# Designing a minibinder against a stress responsive protein from Oceanospirillales

A tyrosine near the end of the chain marks the binding site on this stress responsive protein from Oceanospirillales. Around it lie an aspartate, an asparagine and a stretch of helix, with several strands nearby. The binder is a helical miniprotein of 92 residues.

Target sequence: MIRHVVLFKVRPEVAAADFNILMQEIADLESSVSGFISFEHGPNQTPETRDQGYNYGFVLTLASWVDLDAYQNNSRHQITGAKLIAACNSNYDGLLVFDMEV

Starting binder: GLQELLERHMSPDLIEVFEEALDKIGDSEVAEKVKEIVEELLAIGASQPDDKVTKEQHDALMNRLRKLLEDNGKGEHVNVLNSIMAFVFFPV

Predicted starting complex, target first:
């Protein structure tokens, strides 16, 4: 199984409701992406100070590396992904991607 | 040409989003210059294994695009155009 973890430096002017719409668009991909196991997301609620400015994140669990590739190439995800990057400080440099096999 | 490169790297829906972003610039000369920069980046991707570009190649072309838009008073369009191109080569 693959944990596709993405952390965001969401711009302060992006309304929480608007960012949640993007999270729901990813959640809706379950019907069109093979091997979509689970999707969890939320604001960074750590009491610690070492967050590096990342204020939001998600964990997408996929069955395999092939399924992750299919997710990244999904046409609906391409649009959602561009919107996610646009919502961050410093554009794509405001995202951190961490993929691990479990 | 540009259309063939767009179809190589982007879904039809993302191409429509890109074309709408170009139209929103509101200056056909600036939009044509944006297309030239985008074509150059996509051509680099098409010339390399697995249609990949390095971060350095991507950043160089996107810095040119940002400067072009800002110098022409169109800086509000930078974030959207950069996000489309960034997703193509560094998907999330």
């Amino acid at each position: 199984m693959i944990r596709h973890v993405v952390l965001f430096k969401v711009r302060p002017e992006v309304a929480a409701a608007d960012f949640n719409i993007l999270m729901q668009e990813i959640a809706d991909l379950e019907s069109s992406v093979s091997g979509f196991i689970s999707f969890e997301h939320g604001p960074n609620q750590t009491p610690e100070t070492r967050d590096q400015g990342y204020n939001y994140g998600f964990v997408l669990t996929l069955a395999s590396w092939v399924d992750l590739d299919a997710y990244q190439n999904n046409s609906r995800h391409q649009i959602t992904g561009a919107k996610l990057i646009a919502a961050c400080n410093s554009n794509y440099d405001g995202l951190l991607v961490f993929d691990m096999e479990v | 040409g540009l259309q063939e490169l767009l179809e190589r790297h982007m879904s039809p829906d993302l191409i429509e989003v890109f074309e709408e972003a170009l139209d929103k610039i509101g200056d056909s000369e600036v939009a044509e210059k944006v297309k030239e920069i985008v074509e150059e980046l996509l051509a680099i991707g098409a010339s390399q294994p697995d249609d990949k570009v390095t971060k350095e190649q991507h950043d160089a072309l996107m810095n040119r695009l940002r400067k072009l838009l800002e110098d022409n008073g169109k800086g509000e369009h930078v974030n959207v155009l950069n996000s489309i191109m960034a997703f193509v080569f560094f998907p999330v």

All structures here are computer models, and every effect on binding is a prediction that no experiment has checked. Each round makes replacements in the binder and compares the result with the best design so far.

## 1. What happens with His9→Phe and Val53→Pro?

Neither binder residue, His9 in the first helix or Val53 in a loop, steadily touches the target. The pair is inferior by the score, and the starting design stays. The model cannot place this variant with confidence, so contacts offer no explanation.

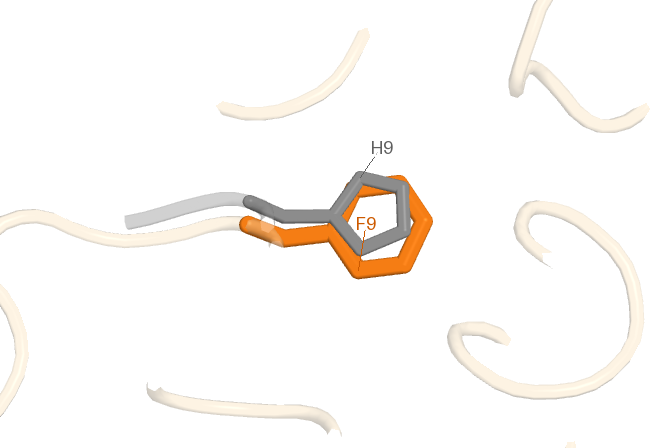
His9→Phe, with no target residue near enough to draw; close-ups show the old side chain in gray, the new in orange and target residues in blue. These views use one predicted model apiece and draw its polar contacts as dashes; the text follows the consensus of the predictions, so the two can differ.

## 2. What does His58→Phe do?

His58, in the binder's fourth helix, rests against target Tyr92. By the score, phenylalanine is far superior, and it is carried forward. It meets the same tyrosine, so the likely gain is chemical: a nonpolar side chain covers the ring without burying histidine's polar nitrogens.

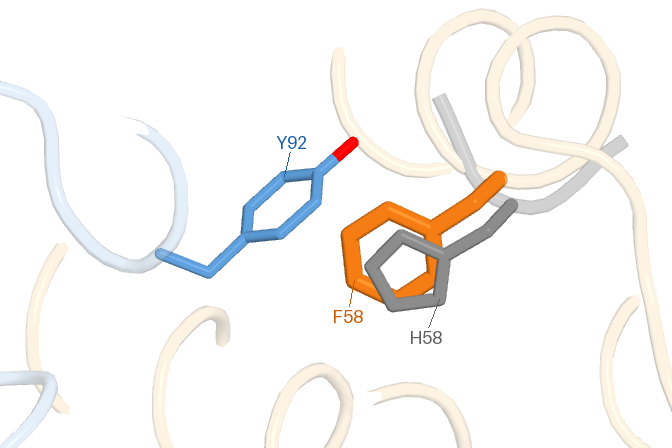
His58→Phe beside target Tyr92.

## 3. How does Asp13→Leu fare?

Asp13, in the binder's second helix, only grazes target Ser75 and Ile79. Leucine proves far inferior by the score and is dropped. No reliable bound arrangement emerges. Aspartate often stabilizes the start of a helix, so its role could be structural.

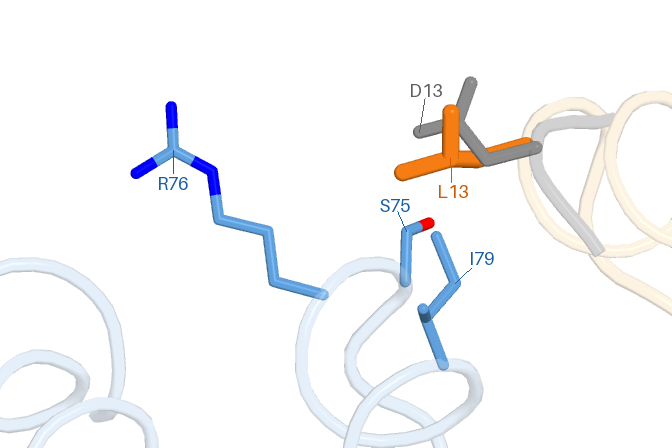
Asp13→Leu near target Ser75, Arg76 and Ile79.

## 4. What follows from Asn63→Asp and Phe87→Gln?

Binder Asn63, in the fourth helix, has no lasting target contact. Phe87, in the fifth, lies across target His77, Gln78, Gly81, Ala82 and Ile85. The variant is superior by the score, and both replacements stay.

Gln87 hydrogen-bonds to target His77 while still touching Gln78, Gly81 and Ala82, and the binder's terminal Val92 reaches target Gly81. An amide may suit this partly polar patch, though Asp63, still out of contact, could contribute indirectly.

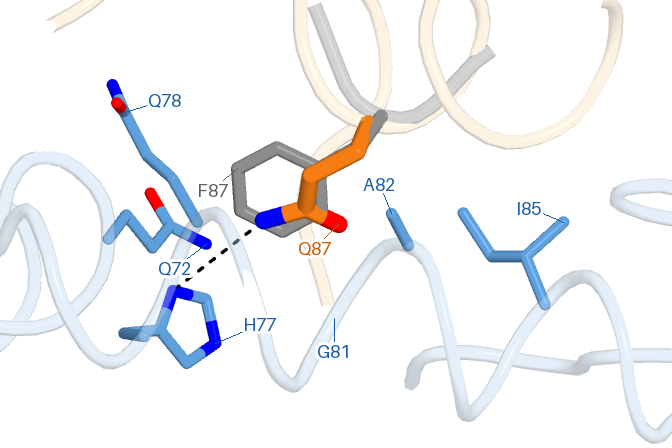
Phe87→Gln among target Gln72, His77, Gln78, Gly81, Ala82 and Ile85.

## 5. What about Asp13→Glu with Gln87→Lys?

In this model binder Asp13 touches target Ile79, and Gln87 bonds to target His77. The score rates the combination far inferior, so neither is kept. Glu13 still meets Ile79, while Lys87 retains a bond to His77 and adds one to target Gln72's backbone. The contacts do not explain the decline, although partly burying lysine's charge could be costly.

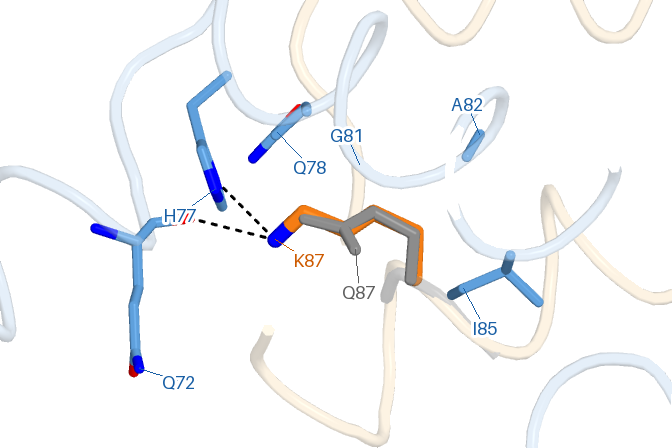
Gln87→Lys among target Gln72, His77, Gln78, Gly81, Ala82 and Ile85.

## 6. Where do Leu14→Met and Asn82→Gln lead?

Leu14, in the binder's second helix, leans on target Gln78, and Asn82, in the fifth, hydrogen-bonds to target Asn91. Superior by the score, this variant becomes the best design so far.

Met14 spans target Gln78 and Ile79, while Gln82 only brushes Asn91 and Tyr92. Binder Met62 now meets that tyrosine as Phe90 leaves it, and binder Gln87 adds a bond to target His77's backbone. The overall fit may be closer, but neither replacement can be credited alone.

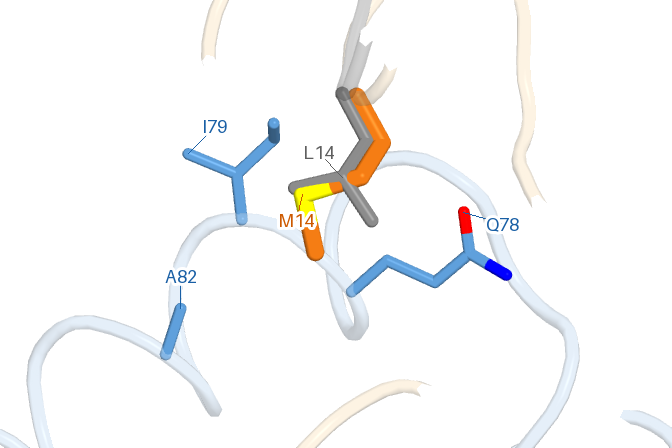
Leu14→Met beside target Gln78, Ile79 and Ala82.

## 7. What comes of Met62→Ile and Ser83→Val?

Binder Met62 touches target Tyr92. Ser83, in the fifth helix, sits against target Ala82, Ile85 and Ala86 and hydrogen-bonds to Ala82's backbone. The result is far inferior by the score and is discarded.

Ile62 makes no steady contact, Val83 cannot form serine's bond, and binder Asp59 loses its bond to target Tyr92. Both new side chains branch near the backbone, which may also fit these helices poorly.

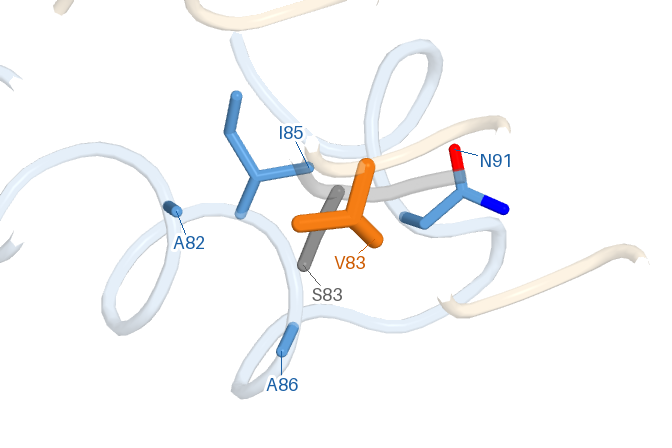
Ser83→Val facing target Ala82, Ile85, Ala86 and Asn91.

## 8. What changes with Asn79→Glu?

Asn79, in the binder's fifth helix, hydrogen-bonds to target Asn91 and to the backbone of target Ala86. Glutamate is inferior by the score, so asparagine stays. Only the bond from the binder's backbone to Asn91 survives. A carboxylate cannot donate a hydrogen bond to a backbone carbonyl as an amide can, which probably explains part of the loss.

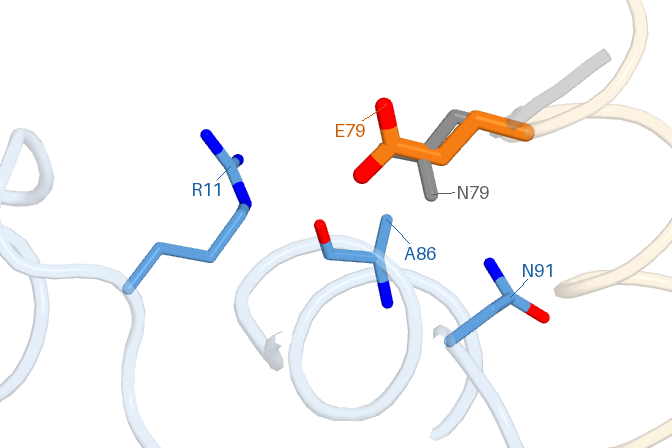
Asn79→Glu near target Arg11, Ala86 and Asn91.

## 9. What is the effect of Gln82→Glu?

Binder Gln82 makes only glancing contact with target Asn91 and Tyr92. The acid comes out far inferior by the score and is set aside. Glu82 just grazes Asn91, binder Met62 leaves target Tyr92, and binder Val92 loses target Val6 and Phe8. Since the shape hardly changes, charge is the likely cause, perhaps through repulsion from target Asp93.

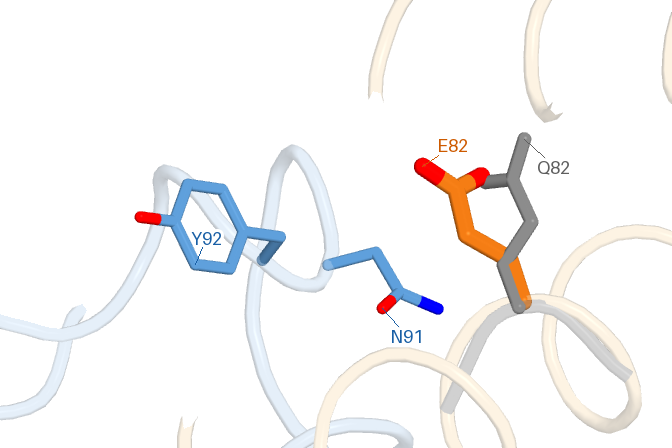
Gln82→Glu beside target Asn91 and Tyr92.

## 10. How do Ser11→Thr and Asp59→Val perform?

Ser11, in a binder loop, touches target Ser75 and makes two hydrogen bonds to Gln78. Binder Asp59 bonds to target Tyr92 but lies near the similarly charged Asp93. By the score the pair is inferior, and it goes no further.

Thr11 preserves both bonds, whereas Val59 hardly reaches the tyrosine. Asp59's bond may be worth the nearby repulsion, though the two replacements cannot be separated.

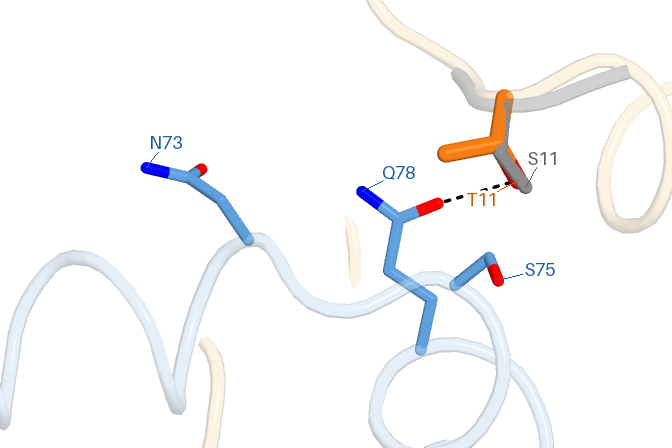
Ser11→Thr near target Asn73, Ser75 and Gln78.

## 11. What does Pro91→Gln bring?

Pro91, in the binder's tail, rests on target Gln72. The score places glutamine as far inferior, and proline remains. The Gln72 contact persists, but binder Ser11 and Gln87 each lose a hydrogen bond, and Lys55 slips off target Tyr92. Proline's rigidity may hold the tail in a shape that seats the whole binder.

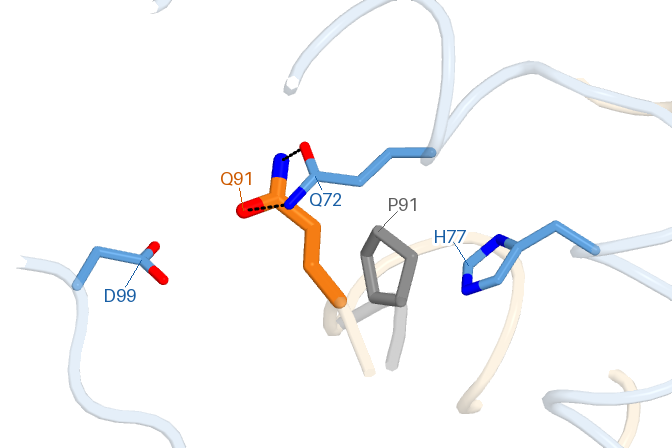
Pro91→Gln near target Gln72, His77 and Asp99.

## 12. What happens with Lys55→Asn and Gln82→Met?

Lys55, in the binder's fourth helix, lies on target Tyr92 and forms a salt bridge with Asp93. Binder Gln82 skims target Asn91 and Tyr92. The score is about level, leaving the best design so far in place.

Asn55 loses steady contact, while Met82 settles against Asn91 and Tyr92. A gain may offset a loss, or the salt bridge may matter little.

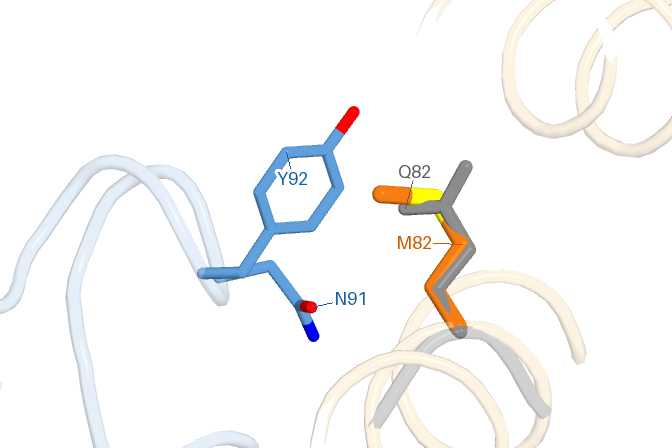
Gln82→Met beside target Asn91 and Tyr92.

## 13. How does Pro91→Arg fare?

This round again changes the binder proline that touches target Gln72. Arginine is far inferior by the score and is not kept. It holds that contact and adds a hydrogen bond to target Asn73, but binder Gln87 loses both bonds to target His77. As with glutamine, a looser tail is a plausible cause.

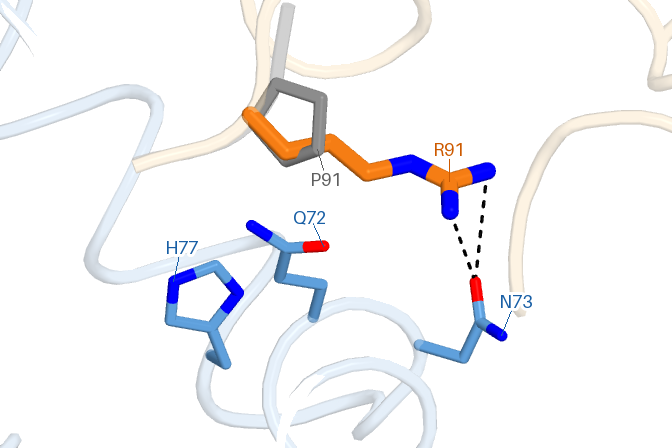
Pro91→Arg near target Gln72, Asn73 and His77.

## 14. What about Asp23→Glu with Ser83→Ala?

Binder Asp23, in the second helix, makes no steady contact, while Ser83 bonds to the backbone of target Ala82. The score shows essentially no change, and neither is adopted. Glu23 stays out of contact. Ala83 gives up the bond but still meets target Ile85 and Ala86, suggesting that small size matters more here than the hydroxyl.

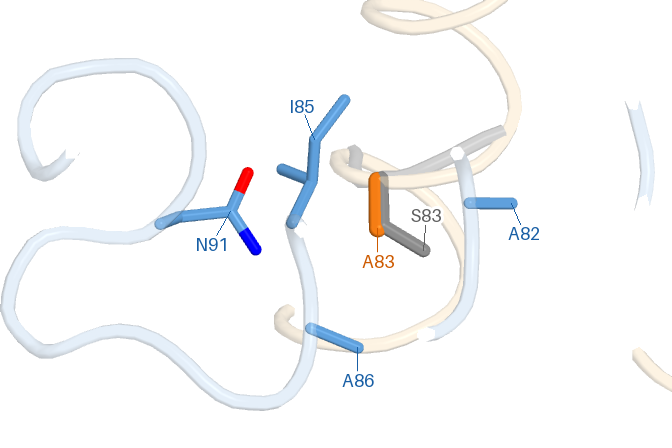
Ser83→Ala facing target Ala82, Ile85, Ala86 and Asn91.

## 15. What does Phe58→Ile do?

Binder Phe58 sits against target Tyr92. The two versions are roughly tied by the score, so phenylalanine stays. Ile58 only grazes the tyrosine, but binder Phe90 moves against it. With both phenylalanine and isoleucine faring well where histidine began, nonpolar character seems more important than an aromatic ring.

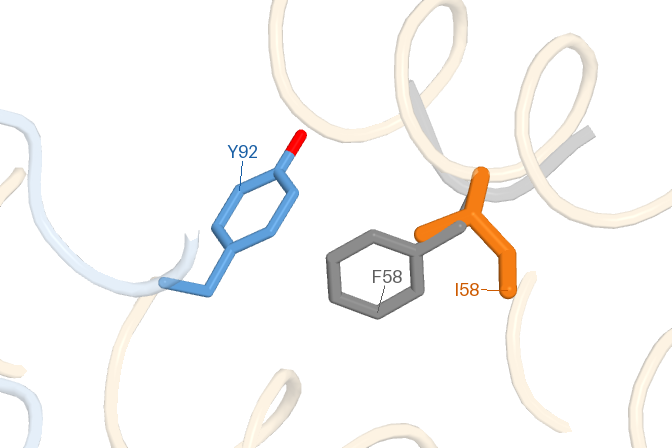
Phe58→Ile beside target Tyr92.

## 16. Where do Met14→Leu and Ala86→Gly lead?

Binder Met14 covers target Gln78 and Ile79, and the binder's Ala86 touches target Ile85 and Tyr92. The score scarcely moves, and the pair is left behind. Leu14 reaches both of methionine's partners, so methionine may not be essential. Gly86 makes only faint contact, possibly offset by binder Gln82 drawing closer to target Tyr92.

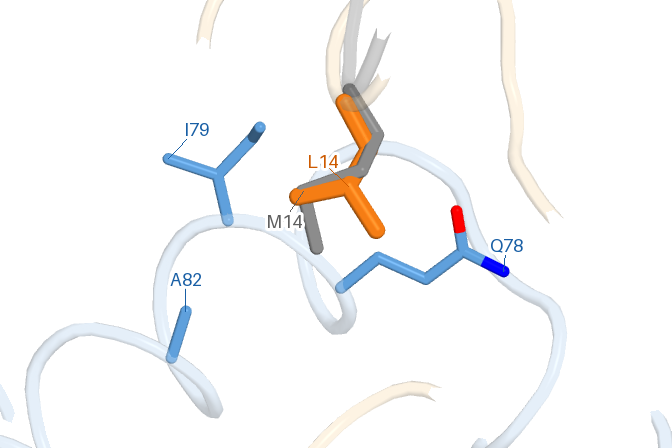
Met14→Leu beside target Gln78, Ile79 and Ala82.

## 17. What follows from Gln82→Glu and Phe90→Leu?

Binder Gln82 lightly touches target Asn91 and Tyr92, and Phe90, in the tail, brushes target Ile85. This combination is far inferior by the score and is dropped. Leu90 reaches target Tyr92, but binder Val92 loses target Phe8 and Phe58. Glu82 alone caused a large decline in round 9, so it could account for this one.

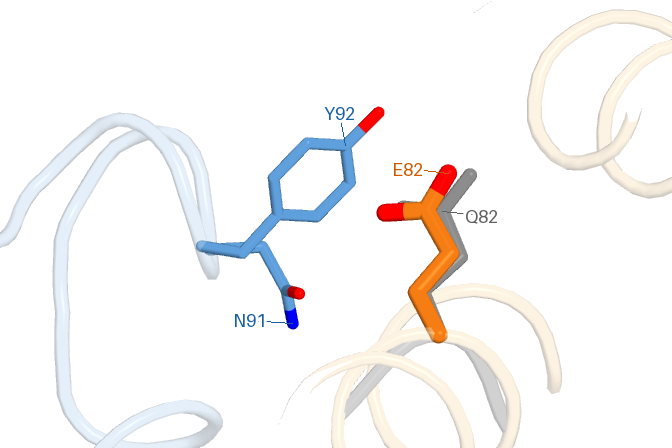
Gln82→Glu beside target Asn91 and Tyr92.

## 18. What comes of Asp13→Ile and Ser83→Asn?

Binder Asp13 grazes target Ile79, and Ser83 nestles against target Ala82, Ile85 and Ala86. Judged by the score, the variant is far inferior, so both original residues remain.

Ile13 meets target Ile79 more fully. Asn83 bonds to target Asn91 instead of Ala82, and binder Asn79 loses its hold on target Ala86. Crowding at position 83 is plausible, but so is the loss of Asp13, a feature of two earlier large declines.

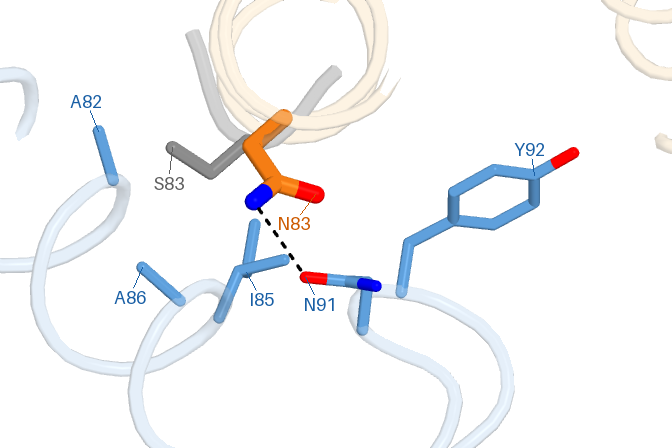
Ser83→Asn among target Ala82, Ile85, Ala86, Asn91 and Tyr92.

## 19. What changes with Ser83→Gln?

Here binder Ser83, with its bond to target Ala82's backbone, is replaced alone. Glutamine is inferior by the score and is not retained. It trades Ala82 for a bond to target Asn91, while binder Val17 leaves target Ile79 and Lys55 leaves Tyr92. Alongside the valine, asparagine and alanine variants, this suggests that larger side chains shift the binder out of position.

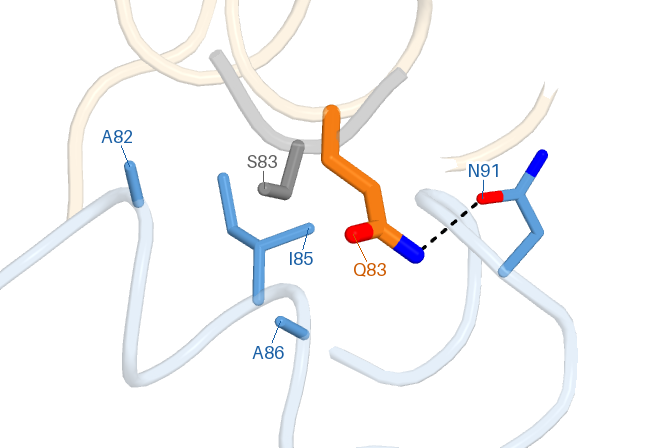
Ser83→Gln facing target Ala82, Ile85, Ala86 and Asn91.

## What does this target want from a binder?

The best design overall comes from round 6 and carries Leu14→Met, His58→Phe, Asn63→Asp, Asn82→Gln and Phe87→Gln. It is far superior to the start by the score, and its interface is predicted with confidence.

Final binder: GLQELLERHMSPDMIEVFEEALDKIGDSEVAEKVKEIVEELLAIGASQPDDKVTKEQFDALMDRLRKLLEDNGKGEHVNVLQSIMAQVFFPV

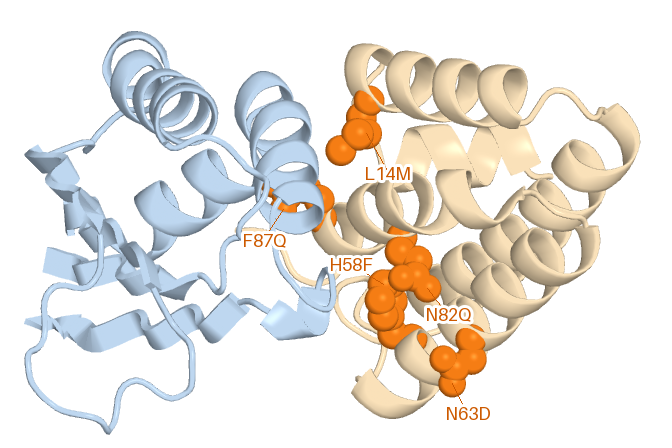
The final complex, with the target in pale blue, the binder in pale orange and side chains that differ from the start as orange spheres.

Around target Tyr92, the predictions favor a nonpolar side chain at binder position 58, the clearest single gain. Binder Met62, Lys55 and Asp59 complete that enclosure, with Asp59 supplying a hydrogen bond.

Along the target's helix, they favor a small residue at binder position 83 and amides at 79 and 87, which bond to target Ala86 and Asn91, and to His77, respectively. Binder Ser11 bonds to target Gln78, with methionine or leucine at 14 alongside. In the tail, the models prefer Pro91, next to the binder Val92 that tucks against target Val6, Phe8, Phe58 and Leu95.

The predictions argue against glutamate at binder positions 79 and 82, anything bulkier than serine at 83, and replacing Pro91. They also favor keeping Asp13: it makes little contact, yet every variant without it is far inferior by the score.